Client: The target is the Halobacterial output domain-containing protein from Halorussus.

Target sequence: MCDESRPASEKIIVEITDRNGTDPTELRPPLYEVIDVAALDDLFASGRDQGLRDCDGRLEFTYGSWRVRVESDGSVVVEPGEES

Starting antibody Fv, numbered sequentially along each chain: VH: QVQLTESGPGLVAPSQSLSITCTVSGFSLTDYNVHWVRQPPGKGLEWLVVIQSDGSPSYNSALKSRLSISKDNSKSQVFLKMNSLQTDDTAMYYCARYNGEAYWGQGTTLTVSS VL: DIELTQSPATLSVTPGDSVSLSCRASQSVSFFLHWYQQKSHESPRLLIKYGDTLESGIPSRFSGSGSGTDFTLSINSVETEDFGMYFCQQNYGKPWTFGGGTKLEIK

In silico complex, binder last:
């Protein structure tokens, strides 16, 4: 399913930098100021014993002008937020 | 659609200043960063500077004493100035933007010669 | 600054050969390493982003691998249109840096 073995936090950074055209060292605020990065990466770690879960768990939060969603399979969706 | 176009003087004497302009279309400079990169003839690429969407610049430290970047968001233009030109500043100068896909201008040649 | 060292400097091959180009970073760039092709008198063209992801519109004979400090661009069955310069580039941290390039030329 999620064969990349990349932490969810890195996938979030990649998705945002792709949309903004920036490098990861230019993101503001740093992701760790918005969410517990270690907890995020642990929850969605590839190879954890998640194959027996039948629920569709996911996480959603706001990061700057973006709405970020991490799916139970570890995939990341980034959408524009609804801010004025 | 997304386009970047460089324009500049072509030929400049040593010790003078370079002013080159990147004109963009298909996106707003308030939403994206713009980078300048140069390539001397027959050589590799050298990153020069970025101006961020909020106007903040970051320069290659090797060149920062001679570089300045600014932009005019309403004119969709980014301006690069380089002082104290020498013959080894002869290069193709590109502006570029990234958004999931890379967008580069076609470049403008600068020749520094007496 | 993060230095990128490309090898070999020149590859001379016959169309139909398969080749691999190396890019090594002086420190980890994670997977923030990209590959460009540049033909004579043209702007760079992005081929591979983030180590292994093929850019839209690029032929599948191109592939990338690696992470951290060691990256490889592979071309399976080189075609005549593939001759030119190949650069790696990192955007893990400023300043952006490029490798010195590998020239792919006809034998």
């Amino acid at each position: 399913m999620c064969d990349e073995s990349r932490p969810a936090s890195e996938k979030i950074i990649v998705e945002i930098t792709d949309r903004n055209g920036t490098d990861p060292t230019e993101l503001r605020p740093p992701l760790y100021e918005v969410i517990d990065v270690a907890a995020l990466d642990d929850l969605f770690a590839s190879g954890r014993d998640q194959g027996l879960r039948d629920c569709d768990g996911r996480l959603e939060f706001t990061y700057g002008s973006w709405r970020v969603r991490v799916e139970s399979d570890g995939s990341v969706v980034v959408e524009p937020g609804e801010e004025s | 659609q997304v386009q970047l176009t460089e324009s500049g003087p072509g030929l400049v004497a040593p010790s003078q200043s370079l002013s080159i302009t990147c004109t963009v279309s298909g996106f707003s400079l308030t939403d994206y960063n713009v980078h300048w990169v140069r390539q001397p003839p027959g050589k590799g690429l050298e990153w020069l500077v970025v101006i961020q969407s909020d106007g903040s610049p970051s320069y290659n430290s090797a060149l920062k004493s001679r570089l300045s970047i600014s932009k005019d968001n309403s004119k969709s233009q980014v301006f690069l100035k380089m002082n104290s030109l020498q013959t080894d500043d002869t290069a193709m100068y590109y502006c570029a933007r990234y958004n999931g896909e890379a967008y580069w201008g076609q470049g403008t040649t600068l020749t520094v010669s007496s | 600054d993060i230095e990128l060292t490309q090898s070999p400097a020149t590859l001379s091959v016959t169309p139909g050969d398969s080749v691999s180009l190396s890019c090594r970073a002086s420190q980890s760039v994670s997977f923030f390493l990209h590959w460009y092709q540049q033909k004579s008198h043209e702007s760079p063209r992005l081929l591979i982003k983030y180590g292994d992801t093929l850019e839209s519109g690029i032929p599948s004979r191109f592939s990338g691998s690696g992470s951290g400090t060691d990256f490889t661009l592979s071309i399976n069955s080189v075609e005549t249109e593939d001759f030119g310069m190949y650069f790696c580039q990192q955007n893990y941290g400023k300043p952006w840096t490029f490798g010195g390039g590998t020239k792919l030329e006809i034998k």

Consultant: The complexes are computer models, and every binding outcome is predicted from them rather than measured.

Client: Tell me whether heavy-chain D54S with light-chain D52S and N91Q affects binding.

Consultant: It seems to: predicted binding improves, and all three carry forward. The starting design has no reliable pose for comparing contacts. Now light-chain S52 hydrogen-bonds to target R6, light-chain Q91 grazes target D18 and T22 through P24, and heavy-chain S54 makes no lasting contact. Shedding two negative charges may suit this acidic site, but no mutation can be credited alone.

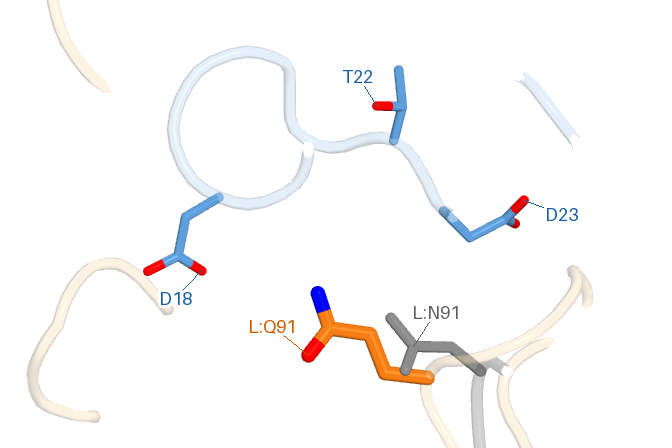
Light-chain N91Q, with the old side chain gray, the new one orange, and target D18, T22 and D23 blue. These views use one predicted model apiece and draw its polar contacts as dashes; some don't hold up in repeat predictions, and the text doesn't count them.

Client: What's the binding verdict on heavy-chain G100E?

Consultant: Favorable: stronger predicted binding, so it stays. In CDR-H3, glycine only brushes target D18. Glutamate makes hydrogen bonds to D18 through its backbone and a salt bridge with target R19, so the gain could come from backbone placement as well as charge.

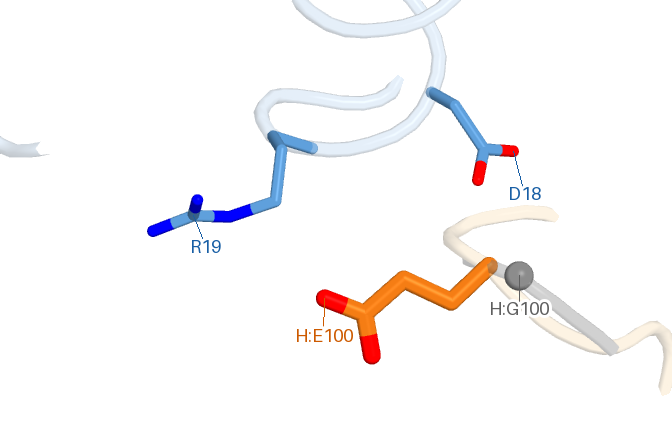
Heavy-chain G100E near target D18 and R19, with the old binder laid onto the new pose.

Client: Suppose heavy-chain Q52L and light-chain W96F are present. Is this a poorer binder?

Consultant: Yes, a far poorer one in the prediction, with no dependable pose. In the best design so far, heavy-chain Q52 has no stable contact, while W96 in CDR-L3 rests against target T22 and D23 and hydrogen-bonds to D23. Phenylalanine lacks tryptophan's ring NH donor, making W96F the likelier cause, though it isn't isolated.

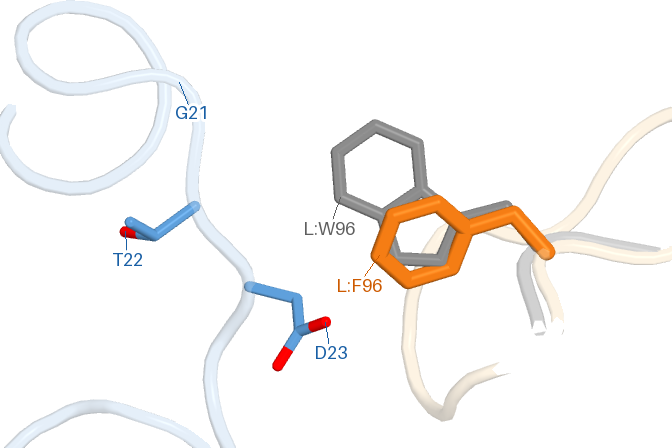
Light-chain W96F laid onto the earlier pose, near target G21, T22 and D23.

Client: Would heavy-chain N99Q be considered an affinity-maturing change?

Consultant: Yes, it matures predicted affinity and joins the best design so far. Both amides hydrogen-bond to the backbone of target R19, but glutamine also lies against target N20 and G21. Its extra methylene probably supplies the reach to fit around the end of that helix.

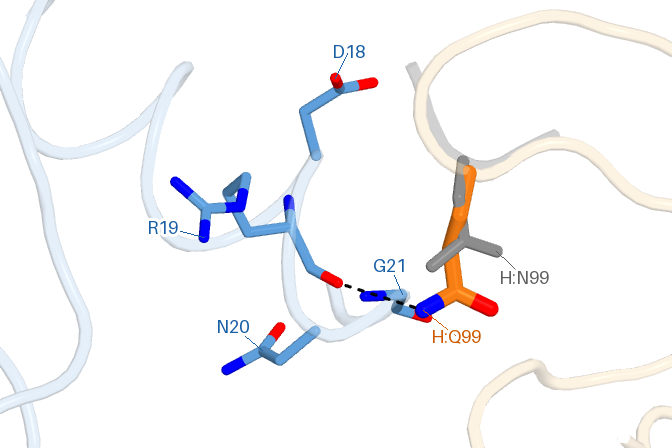
Heavy-chain N99Q beside target D18 through G21.

Client: Following heavy-chain Q99Y with light-chain F31W and F32D, how does the variant compare with the best design so far?

Consultant: It is predicted to bind far worse and cannot be placed reliably. Besides replacing the glutamine that fits target R19 through G21, it alters CDR-L1, where F31 covers target R6 and E10, and F32 covers target I13, V14 and P24. Aspartate seems especially ill-suited to that hydrophobic patch, but all three may contribute.

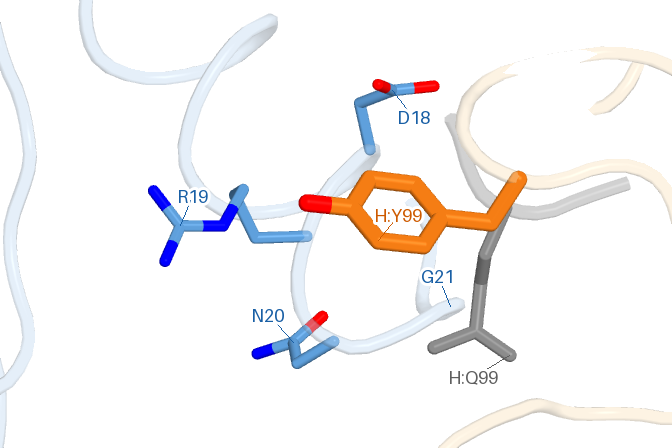
Heavy-chain Q99Y laid onto the earlier pose, near target D18 through G21.

Client: Tell me whether heavy-chain Q99N and E100G with light-chain F31Y affect binding.

Consultant: They seem to: modeled binding weakens. Heavy-chain N99 only skims target D18 and R19, and heavy-chain G100 keeps a backbone hydrogen bond to D18 but cannot form the R19 salt bridge. Light-chain Y31 meets target R6 and E10 as phenylalanine does, so undoing the two CDR-H3 gains is the probable cause.

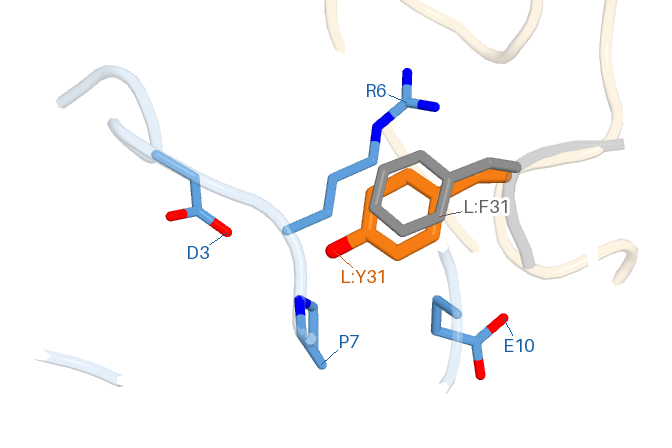
Light-chain F31Y with target D3, R6, P7 and E10.

Client: What's the verdict on light-chain Y50D?

Consultant: Indifferent: no real change in predicted binding, so tyrosine stays. At this CDR-L2 position, aspartate retains the backbone hydrogen bond to target R6 and the contact with V14, but loses tyrosine's packing and hydrogen bond with D18. The salt bridge from heavy-chain E100 to target R19 also goes. A new one between light-chain K49 and target D18 may compensate.

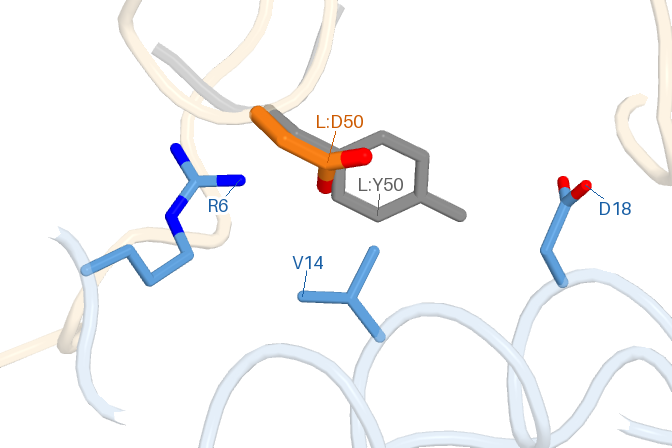
Light-chain Y50D with target R6, V14 and D18.

Client: Suppose heavy-chain S54D is present. Does the antibody become a poorer binder?

Consultant: No, it is expected to be about as good, and serine is retained. Neither residue at this CDR-H2 position engages the target steadily, which suggests the first variant's gain owes more to its light-chain mutations.

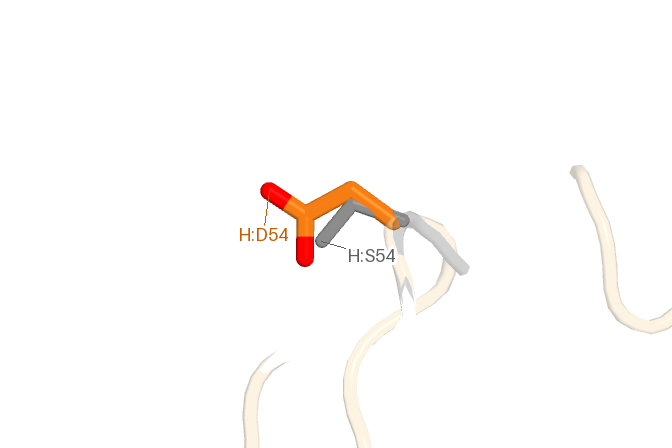
Heavy-chain S54D, with no target residue close enough to draw.

Client: Would light-chain F31Q count as affinity-maturing?

Consultant: No, it sharply erodes predicted affinity. The antibody adopts a different pose, with glutamine against target P80, whereas phenylalanine sits on target R6 and E10. A flat ring over the carbon stems of those charged side chains may help hold the orientation.

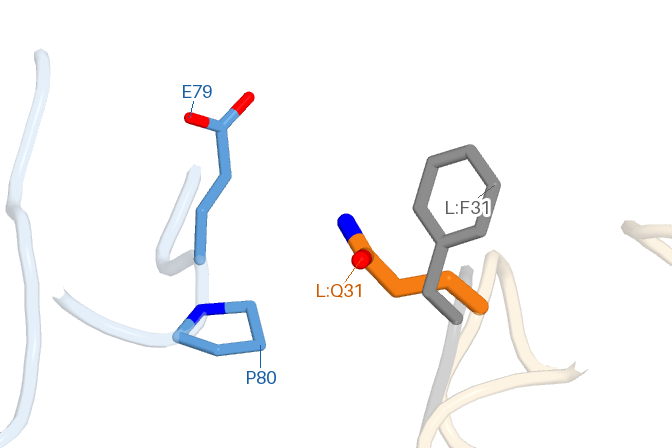
Light-chain F31Q near target E79 and P80, with the old binder laid onto the new pose.

Client: Following heavy-chain Y98R and light-chain K94N, how does binding compare?

Consultant: It is computed to be much worse. In CDR-L3, K94 forms salt bridges with target D23 and E26, while neutral asparagine hardly reaches D23. Heavy-chain position 98 loses its faint touch on target D18, and heavy-chain E100 its bridge to R19. New contacts from light-chain Q91 and W96 to target T22 don't make up for this. Losing the lysine plausibly matters, though Y98R may share the blame.

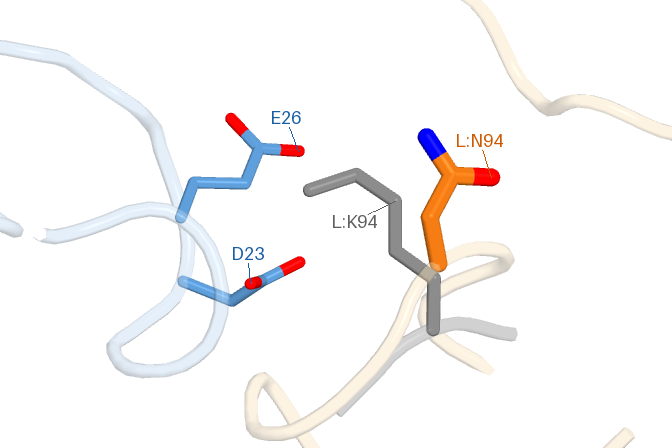
Light-chain K94N with target D23 and E26.

Client: Tell me whether heavy-chain Q99E with light-chain F32L and S52D affects binding.

Consultant: It seems to: predicted binding weakens greatly, leaving no trustworthy pose. Glutamate would put a negative charge near target D18, in place of an amide able to donate a hydrogen bond to the R19 backbone. Leucine may cover target I13, V14 and P24 less fully, while light-chain S52 has only a glancing contact with target R6 to lose. The effects can't be separated here.

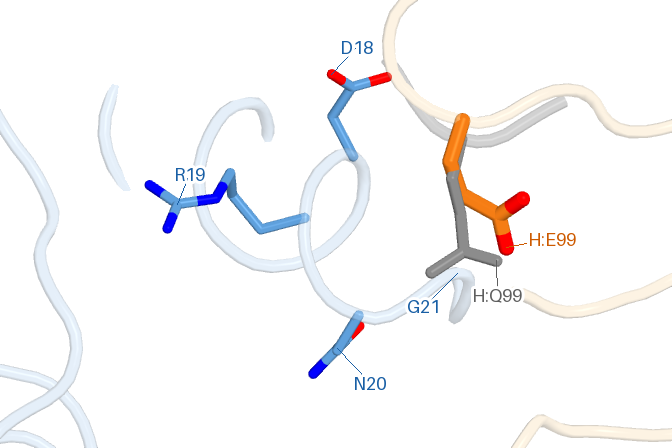
Heavy-chain Q99E laid onto the earlier pose, near target D18 through G21.

Client: What's the verdict on light-chain S52D and Q91V?

Consultant: Favorable: stronger predicted binding, and both carry forward. Aspartate turns serine's glancing contact with target R6 into a salt bridge, while valine, like glutamine, just brushes target D23 and P24. Light-chain F31 gains contact with target P7, though heavy-chain E100 loses its bridge to R19. The R6 pairing is an appealing explanation, but the starting design has that aspartate too, so the credit goes to the pair.

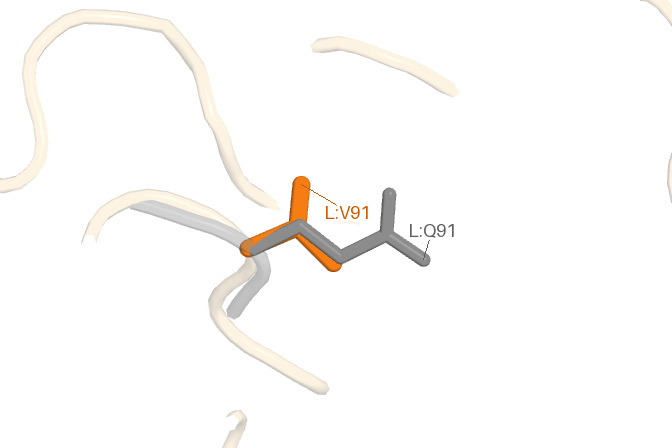
Light-chain Q91V, with no target residue close enough to draw.

Client: Suppose heavy-chain Q52K, Y98F and E100D are present. Is this a poorer binder?

Consultant: Yes, it is predicted to be poorer. In the heavy chain, K52 gains a salt bridge with target E26, and F98 grazes target D18 as tyrosine does. But D100 loses the backbone hydrogen bond to D18 and brings its own negative charge close to it, a repulsion that may outweigh the gain. Light-chain F31 also slips off target P7.

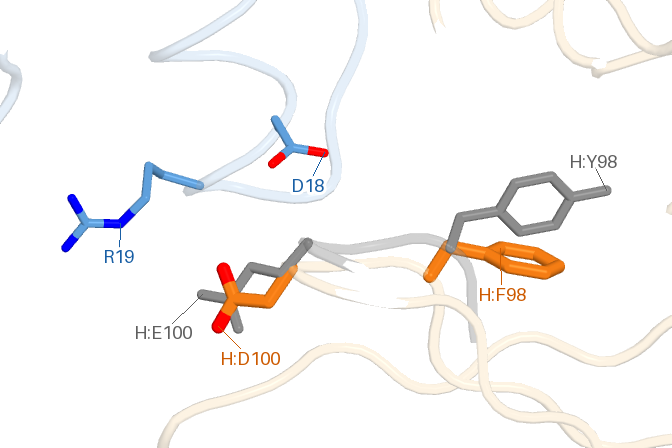
Heavy-chain E100D and Y98F with target D18 and R19.

Client: Would light-chain F31Y alone be affinity-maturing?

Consultant: No, predicted affinity stays flat, and phenylalanine remains. Both rings lie against target R6, P7 and E10. Alongside the glutamine result, this suggests that the ring matters and the hydroxyl adds little.

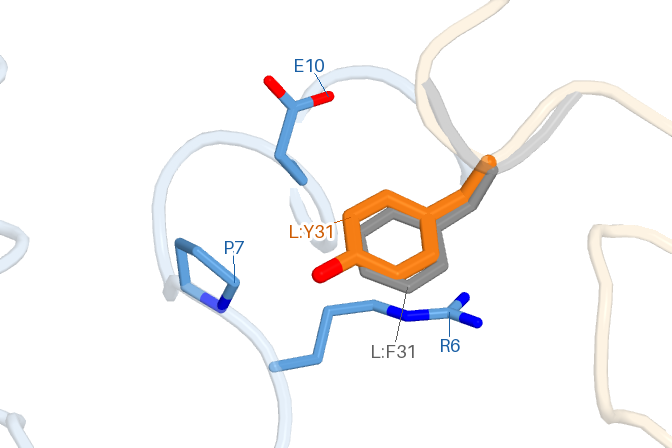
Light-chain F31Y with target R6, P7 and E10.

Client: Following heavy-chain Q99L with light-chain V91H and W96G, how does the variant compare?

Consultant: It binds far worse in the model, which finds no convincing pose. Leucine's side chain cannot hydrogen-bond to the target R19 backbone, and glycine removes the ring that contacts and hydrogen-bonds to target D23. Histidine adds bulk where valine scarcely meets target D23 and P24. Any of these could contribute.

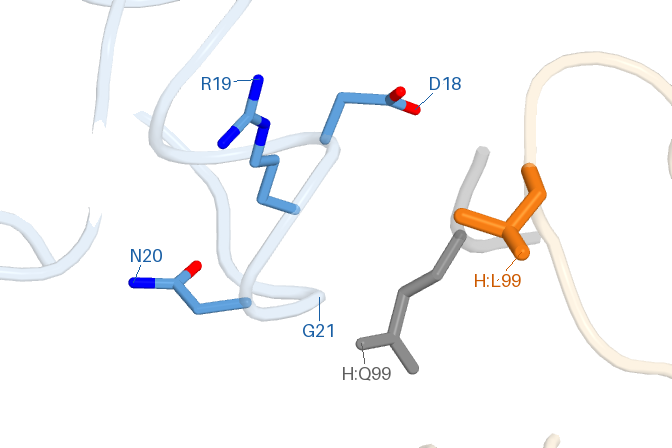
Heavy-chain Q99L laid onto the earlier pose, near target D18 through G21.

Client: Tell me whether heavy-chain Q99R and light-chain Y50W affect binding.

Consultant: They seem to: predicted binding weakens. Arginine leans on target D18 and R19, but loses glutamine's hydrogen bond and sets its positive charge beside R19. Tryptophan keeps tyrosine's packing against target V14 and D18 without the hydrogen bonds to R6 and D18. Heavy-chain N33 and E100 also lose their bonds to target G21 and D18, respectively. Rearranged packing elsewhere apparently cannot replace this network.

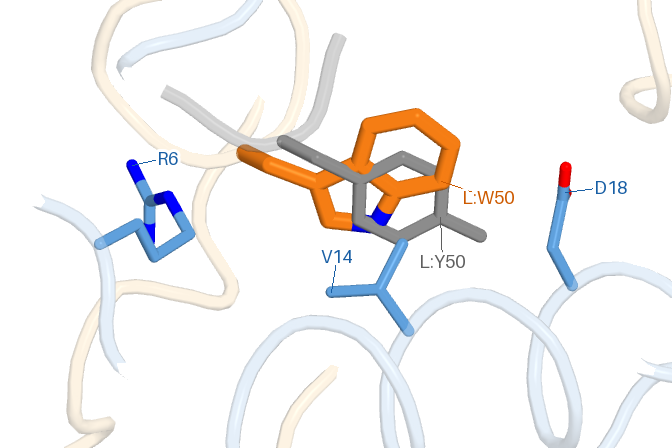
Light-chain Y50W with target R6, V14 and D18.

Client: What's the verdict on light-chain F32I?

Consultant: Unfavorable: weaker predicted binding. Isoleucine holds target V14 and P24 but misses I13. Among other shifts, light-chain Y92 leaves target P24 and light-chain K94 loses its bridge to E26, although heavy-chain E100 gains contacts with target D18 and R19. The larger ring probably both fills the patch and seats the neighboring loop.

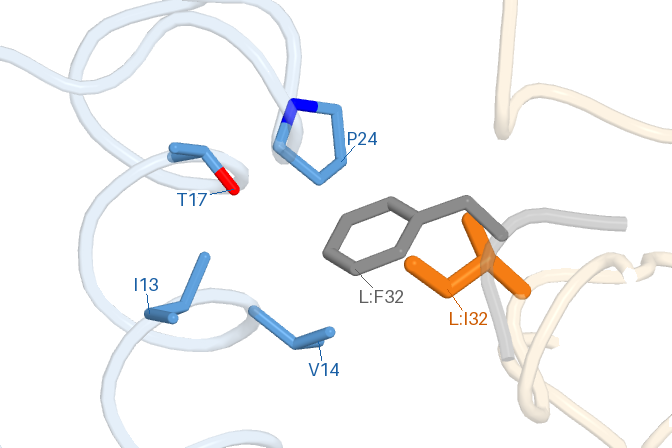
Light-chain F32I with target I13, V14, T17 and P24.

Client: Which design is best overall?

Consultant: The one carrying heavy-chain D54S, N99Q and G100E plus light-chain N91V, with light-chain D52 restored. Its predicted binding is far better than the starting design's, though confidence in the interface is moderate.

Its sequence is: VH: QVQLTESGPGLVAPSQSLSITCTVSGFSLTDYNVHWVRQPPGKGLEWLVVIQSSGSPSYNSALKSRLSISKDNSKSQVFLKMNSLQTDDTAMYYCARYQEEAYWGQGTTLTVSS VL: DIELTQSPATLSVTPGDSVSLSCRASQSVSFFLHWYQQKSHESPRLLIKYGDTLESGIPSRFSGSGSGTDFTLSINSVETEDFGMYFCQQVYGKPWTFGGGTKLEIK

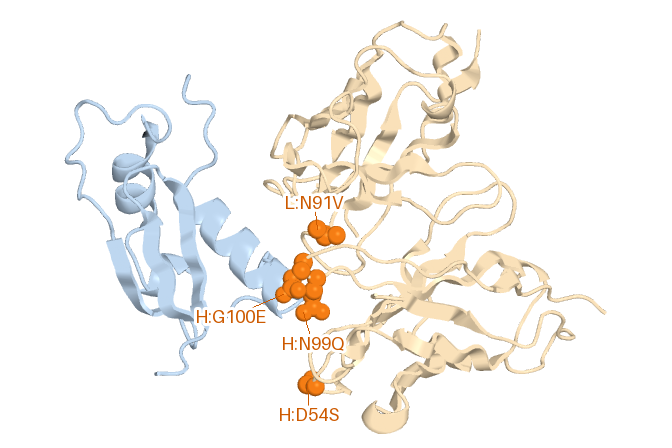
The final complex, with the target pale blue, the binder pale orange, and side chains that differ from the start as orange spheres.

Client: What does this target want from a binder?

Consultant: The predictions favor light-chain aromatics: phenylalanine or tyrosine at 31 over target R6, P7 and E10, F32 on target I13, V14 and P24, Y92 on target P24 and T25, and W96 hydrogen-bonding to target D23. Light-chain Y50 meets target R6, V14 and D18, though aspartate does about as well. Complementary charges flank these, with light-chain D52 facing target R6 and light-chain K94 facing target D23 and E26.

In the heavy chain, they favor neutral amides, N33 and Q99, bonding to the target backbone at G21 and R19, and E100 bonding through its own backbone to target D18. Its salt bridge appears dispensable.

They argue against removing the rings at light-chain 31 and 32. Less certainly, since those mutations come in groups, they disfavor replacing light-chain K94 or W96, giving heavy-chain 99 a charged or hydrophobic side chain, or crowding target D18 or R19 with a like charge.